Q: The target is the DUF4258 domain-containing protein from Chitinophaga caeni: MKIIIMSIVVITCLNSGLYSQSMVQQQRIARKMMDTLGLTREKMKRIYNVNISLQELKYEARRQHTNIDSIQVLFQSIENRRDSLYRIIIADSVLFSTYKRKKVQLVSIE

The starting nanobody, numbered sequentially along its chain, is: DVQLVESGGGLVQPGGSLRLSCAASESISGISMMAWYRQGPGEQRELVAVILKGGSTDYADSVKGRFTISRDNAKNMVYLLMSNLRPEDTAVYYCNRNEFGPWGQGTQVTVSS

A: All structures and binding changes here are computational predictions, not measurements.

Q: If p.Glu99Trp in the binder's CDR3 were the only difference from the starting design, our first baseline, would binding remain the same?

A: No, it is predicted to decrease. Binder Glu99 lies against target Arg81 and forms a salt bridge with it. With tryptophan there, the model finds no reliable arrangement for the complex, so the new contacts are unknown. Losing the charge pair while adding a bulky ring is a plausible cause. The baseline stays.

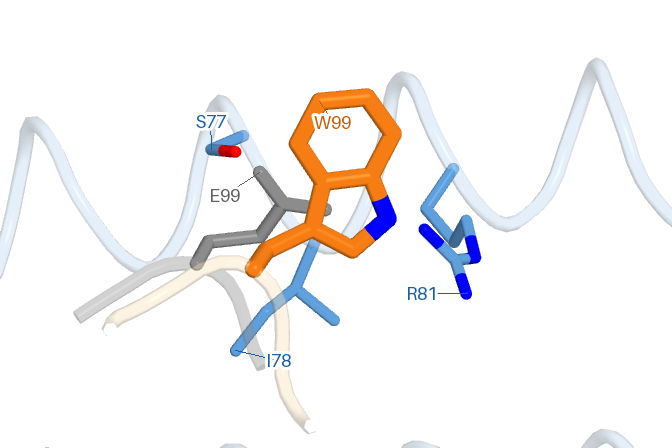
Binder mutation p.Glu99Trp, with the old side chain in gray, the new one in orange, and target Ser77, Ile78 and Arg81 in blue. Here and below, any dashes link polar atoms that lie close in one sampled model; only those that persist from model to model count as bonds in the text.

Q: What happens to binding if we go with p.Ser32Leu in CDR1?

A: Predicted binding gets weaker. Binder Ser32 rests against target Ser53 and Glu56, and its backbone hydrogen bonds to that serine. The mutant cannot be placed with confidence, so it is only an inference that leucine is too large for this spot. We keep serine.

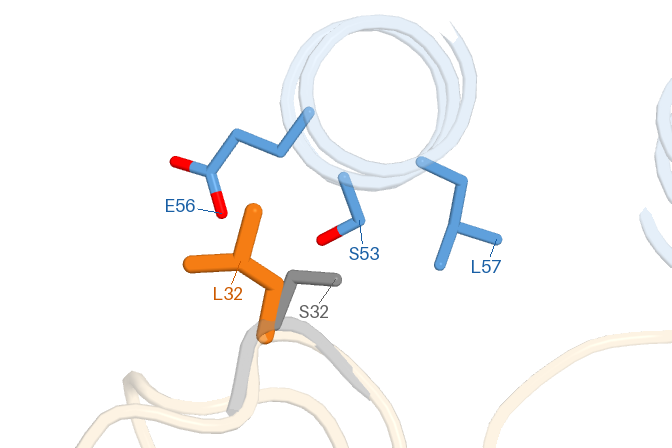
Binder mutation p.Ser32Leu, overlaid on the earlier design's pose, with target Ser53, Glu56 and Leu57.

Q: Does the p.Ser32Asp mutant bind the target less well than the baseline?

A: Yes, less well in the model, and again no dependable binding geometry emerges. Aspartate would bring a negative charge to where the binder's serine touches target Glu56, so repulsion may contribute. The mutation is dropped.

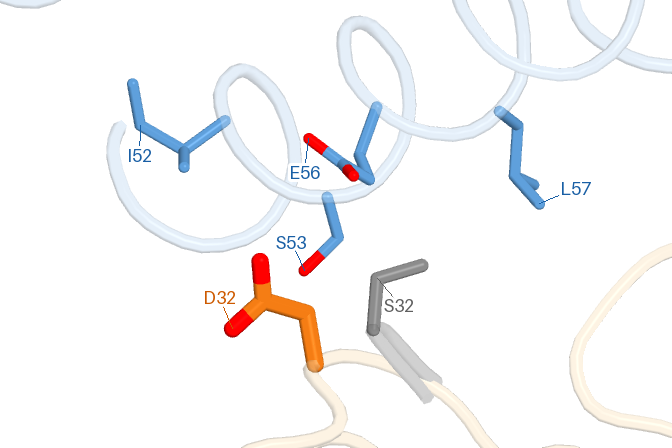
Binder mutation p.Ser32Asp with target Ile52, Ser53, Glu56 and Leu57.

Q: If p.Leu52Gln in CDR2 were the only change, would binding stay the same?

A: No, it is expected to fall. Binder Leu52 sits against target Asn49 and Val50, whereas the mutant's position on the target is uncertain. A polar amide is probably a poorer partner for the target's valine than a nonpolar side chain is. The starting design remains the baseline.

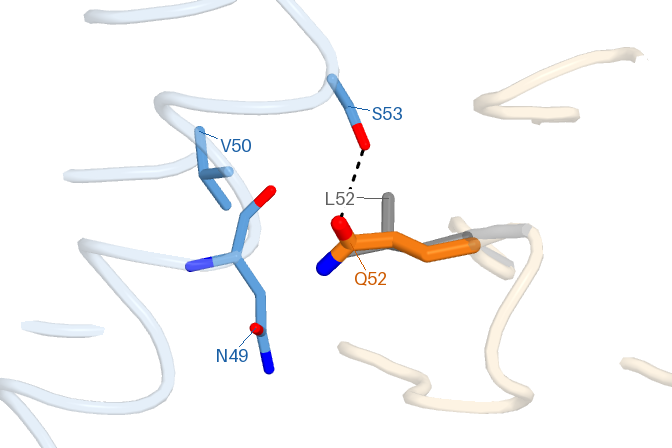
Binder mutation p.Leu52Gln with target Asn49, Val50 and Ser53.

Q: What happens if we go with p.Glu99Pro?

A: Predicted binding improves greatly. Binder residue 99 gives up its salt bridge to target Arg81, but proline still lies against that arginine and also meets target Ser77 and Ile78. Its compact nonpolar ring seems to suit this helical surface, and its restricted backbone may steady CDR3. The gain comes even though binder Asp1 now approaches the similarly charged target Glu60. This mutant becomes the baseline.

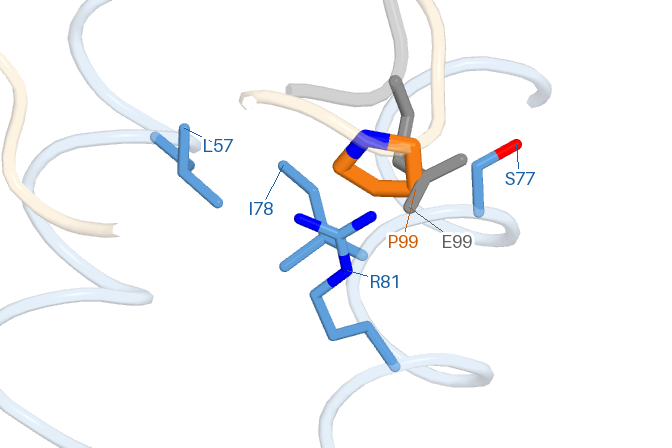
Binder mutation p.Glu99Pro with target Leu57, Ser77, Ile78 and Arg81.

Q: Does the p.Phe100Trp mutant, changed at the next CDR3 position, bind less well than this baseline?

A: No, it is predicted to bind better. Binder Phe100 touches target Ala61, Leu74 and Ile78. Tryptophan keeps those contacts, extends to target Leu57 and Glu60, and hydrogen bonds to target Gln64. A larger ring with an NH donor appears well matched to a nonpolar patch with a polar rim. Binder Pro99 also reaches target Leu57, and binder Asp1 is no longer close to target Glu60. We carry the mutation forward.

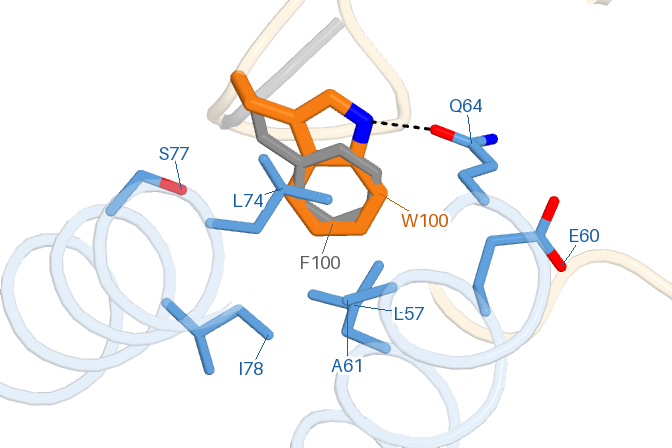
Binder mutation p.Phe100Trp with target Leu57, Glu60, Ala61, Gln64, Leu74 and Ile78.

Q: If p.Gly30Asn in CDR1 and p.Val50Leu in CDR2 were the only differences from the baseline, would binding remain the same?

A: No, computed binding drops sharply. Binder residue 30 has no consistent contact with the target in either form, and binder residue 50 touches target Leu85 in both. However, the nanobody shifts, losing the backbone hydrogen bond from its Ser32 to target Ser53 and the contact between its Trp100 and target Leu57. The longer leucine might displace it, or replacing glycine might reshape CDR1, but the effects cannot be separated. Neither mutation is kept.

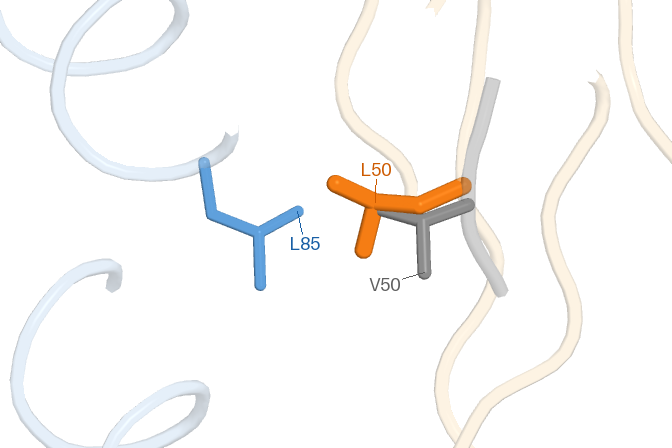
Binder mutation p.Val50Leu with target Leu85.

Q: What happens to binding with p.Ser32Pro in CDR1 and p.Asp58Glu in CDR2 together?

A: It improves in the prediction. Binder Pro32 lacks serine's side-chain hydrogen bond to the backbone of target Ser53, but keeps its own backbone bond to that residue. It still touches target Ser53 and Glu56, and adds target Leu57. Next door, binder Met33 gains contact with target Leu54 and Leu57.

Binder Glu58 preserves aspartate's salt bridge to target Arg46, and its longer side chain also reaches target Leu85 and Ile89. Extra nonpolar contact at either site could explain the gain, so neither mutation gets the credit alone. Both enter the baseline.

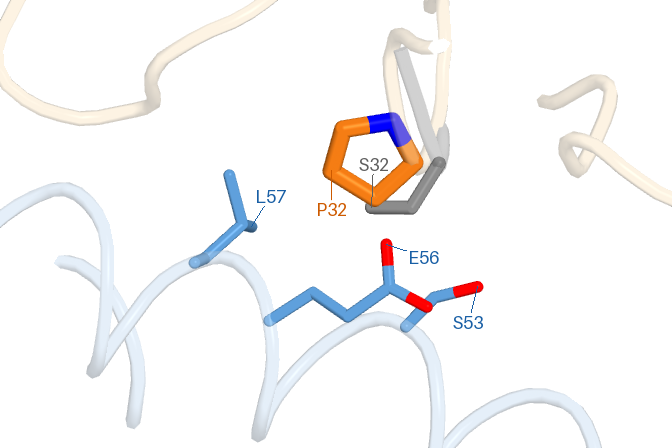
Binder mutation p.Ser32Pro with target Ser53, Glu56 and Leu57.

Q: Does the p.Leu52Thr mutant bind less well than the new baseline?

A: Yes, the model has it binding less well. Where binder Leu52 covers target Asn49 and Val50, threonine only grazes target Ser53. Binder Met33 also loses target Leu54 and Leu57. Threonine is probably too short and polar to fill leucine's place, so leucine stays.

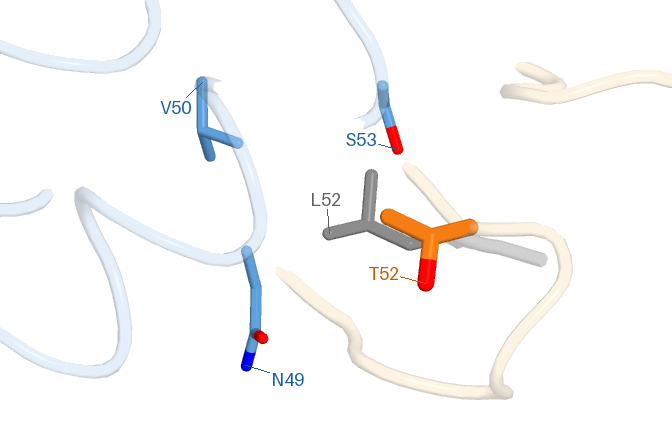
Binder mutation p.Leu52Thr with target Asn49, Val50 and Ser53.

Q: With p.Pro99Ile as the only difference, would binding be unchanged?

A: No, it is predicted to decrease. Isoleucine retains proline's contacts with target Ser77, Ile78 and Arg81 but misses target Leu57. Binder Trp100 picks up that leucine while losing target Glu60. The backbone hydrogen bond from binder Arg97 to target Arg81 disappears, as does the contact between binder Leu47 and target Ser84. This suggests that proline shapes the loop as well as supplying nonpolar surface, and we retain it.

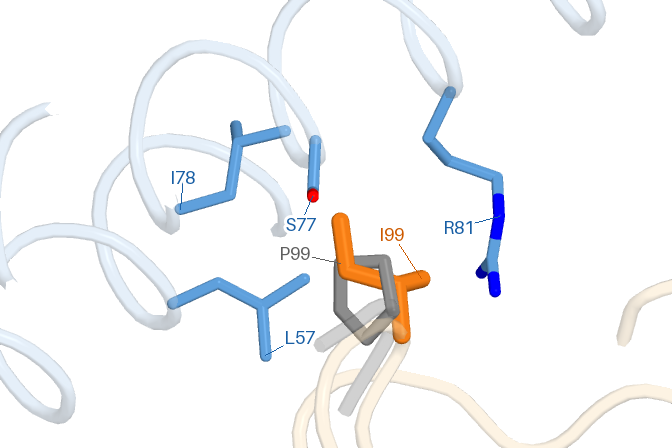
Binder mutation p.Pro99Ile with target Leu57, Ser77, Ile78 and Arg81.

Q: And what happens if we go with p.Pro99Gln?

A: Modelled binding gets weaker. Glutamine touches target Arg81 and hydrogen bonds to it, but gives up proline's contacts with target Leu57, Ser77 and Ile78. Binder Tyr37 also stops resting against the arginine, though binder Trp100 gains target Leu57. The new hydrogen bond apparently does not repay the lost fit. The baseline is unchanged.

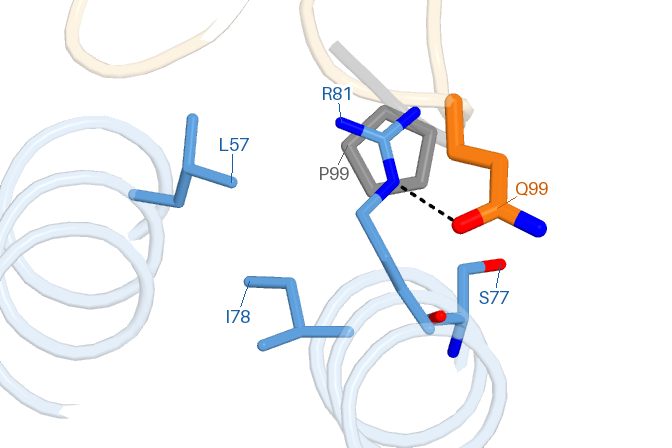
Binder mutation p.Pro99Gln with target Leu57, Ser77, Ile78 and Arg81.

Q: Does the p.Pro99Leu mutant bind less well than the baseline?

A: Yes, its predicted binding is weaker. Leucine touches target Ser77, Ile78 and Arg81, and only the contact with target Leu57 is lost. Isoleucine and glutamine miss that residue too, which supports the idea that proline's particular shape matters. Binder Pro99 stays.

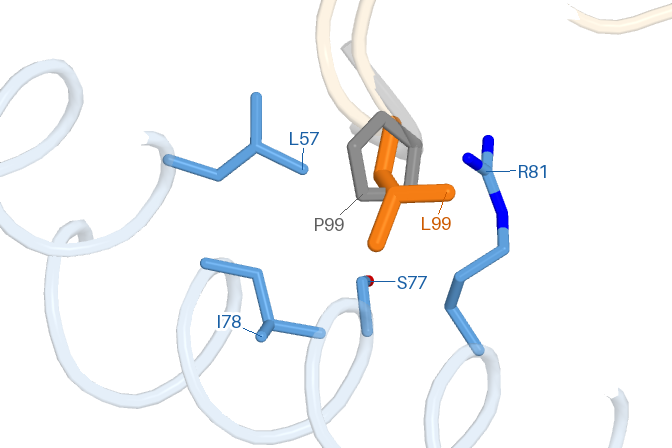
Binder mutation p.Pro99Leu with target Leu57, Ser77, Ile78 and Arg81.

Q: If p.Leu52Pro were the only change, would binding remain the same?

A: No, a large decrease is predicted. Proline loses leucine's contacts with target Asn49 and Val50 and merely brushes target Ser53. The effect spreads to CDR1, where binder Pro32 and Met33 come away from that serine and Pro32 loses its backbone hydrogen bond to it. Here proline may both remove useful bulk and distort CDR2. The mutation is discarded.

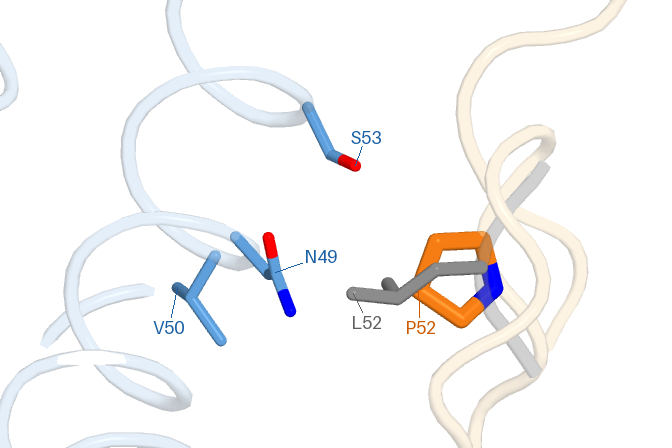
Binder mutation p.Leu52Pro with target Asn49, Val50 and Ser53.

Q: What happens to binding with p.Asn98Val in CDR3?

A: It is expected to weaken. Binder Asn98 makes only glancing contact with target Leu57, Glu60, Gln64 and Arg81, and valine skims the same residues except Gln64. Those direct contacts explain little. However, binder Pro99 loses target Leu57 and binder Trp100 loses target Glu60, so the asparagine may help position its neighbours. We keep it.

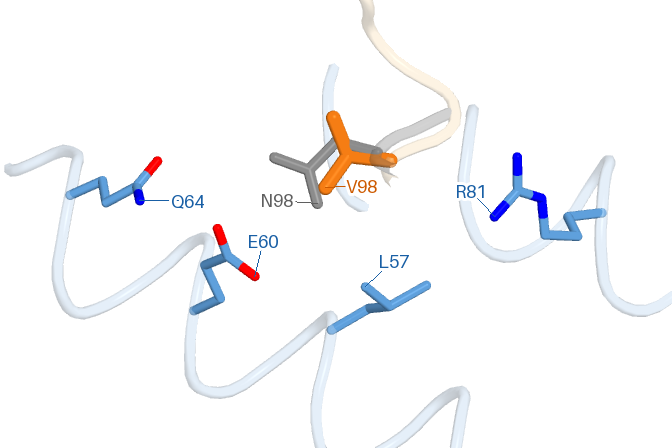
Binder mutation p.Asn98Val with target Leu57, Glu60, Gln64 and Arg81.

Q: Does a mutant combining p.Leu52Gln in CDR2 with p.Asn96Trp in CDR3 bind less well than the baseline?

A: Yes, less well according to the model. Binder Gln52 keeps leucine's contacts with target Asn49 and Val50, and adds hydrogen bonds to target Ser53 and the backbone of target Val50. Binder Ser56 gains a hydrogen bond to target Asn49, and binder Trp100 reaches target Leu57.

Against that, binder Asn96 hydrogen bonds to target Arg81, which tryptophan hardly contacts. Binder Tyr37 loses both its hydrogen bond and its packing with that arginine, and binder Pro99 loses target Leu57. Disruption around the arginine is a plausible cause, but p.Leu52Gln alone weakens predicted binding in the starting design, so the blame cannot be assigned. Neither mutation is adopted.

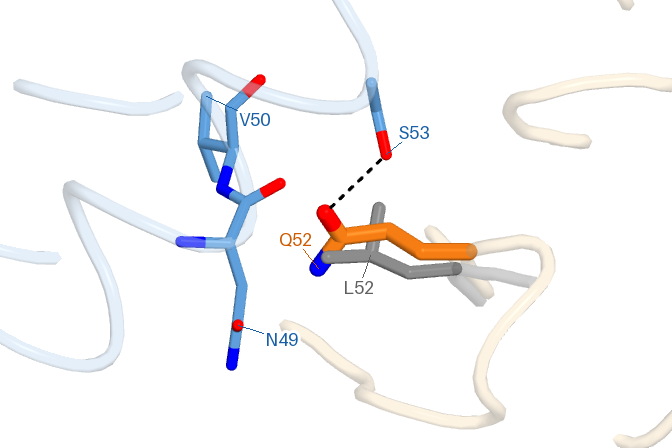
Binder mutation p.Leu52Gln with target Asn49, Val50 and Ser53.

Q: If p.Glu58Tyr were the only difference from the baseline, would binding remain the same?

A: Yes, predicted binding is about the same. Tyrosine gives up the salt bridge from binder Glu58 to target Arg46, instead lying against that arginine and hydrogen bonding to its backbone. It keeps target Leu85 and Ile89 and adds target Val50, while the backbone of binder Thr57 gains a hydrogen bond to target Arg46. Meanwhile, binder Pro32 loses target Leu57 and binder Leu52 loses target Val50. Gains and losses seem to cancel, and the baseline keeps glutamate.

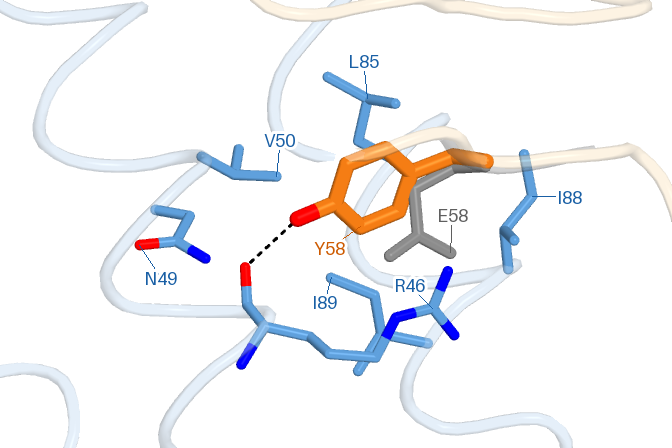
Binder mutation p.Glu58Tyr with target Arg46, Asn49, Val50, Leu85, Ile88 and Ile89.

Q: Which design comes out best overall?

A: The one carrying p.Ser32Pro, p.Asp58Glu, p.Glu99Pro and p.Phe100Trp. It is predicted to bind far better than the starting nanobody, and its interface is modelled with confidence. Its sequence is: DVQLVESGGGLVQPGGSLRLSCAASESISGIPMMAWYRQGPGEQRELVAVILKGGSTEYADSVKGRFTISRDNAKNMVYLLMSNLRPEDTAVYYCNRNPWGPWGQGTQVTVSS

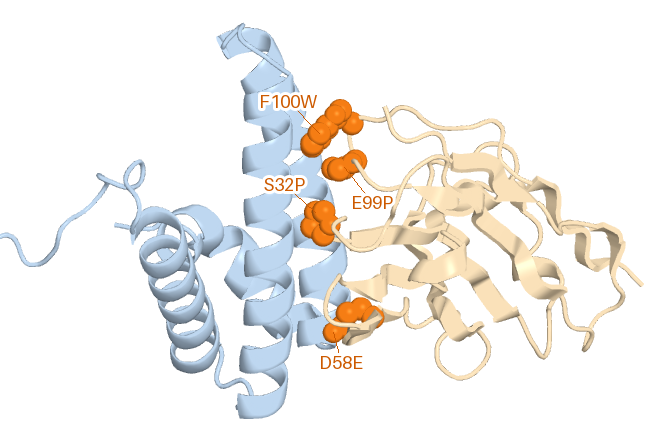
The final complex, with the target in pale blue, the binder in pale orange, and side chains that differ from the start as orange spheres.

Q: So what does this target want from a binder?

A: The predictions favor close nonpolar packing against its helices, supported by well-placed polar groups. The clearest gains are in the binder's CDR3: a compact, rigid proline at 99 against target Leu57, Ser77, Ile78 and Arg81, and a tryptophan at 100 that covers target Ala61, Leu74 and Ile78 while hydrogen bonding to target Gln64.

They also favor leucine at binder position 52, against target Asn49 and Val50, and the binder's Pro32 and Glu58 as a pair, with tyrosine doing about as well at 58. Around these, binder Tyr37, Asn96 and the Arg97 backbone hydrogen bond to target Arg81. The binder's nonpolar Met33, Leu47 and Val50 gather on target Leu85, and binder Lys53 forms a salt bridge with target Glu56.

In the binder, the predictions argue against leucine or aspartate at 32, shorter or polar residues at 52, valine at 98, and larger side chains in place of proline at 99. They also disfavor p.Gly30Asn with p.Val50Leu, and p.Leu52Gln with p.Asn96Trp. Extra hydrogen bonds are no guarantee of better predicted binding when nearby packing or the network around target Arg81 is lost.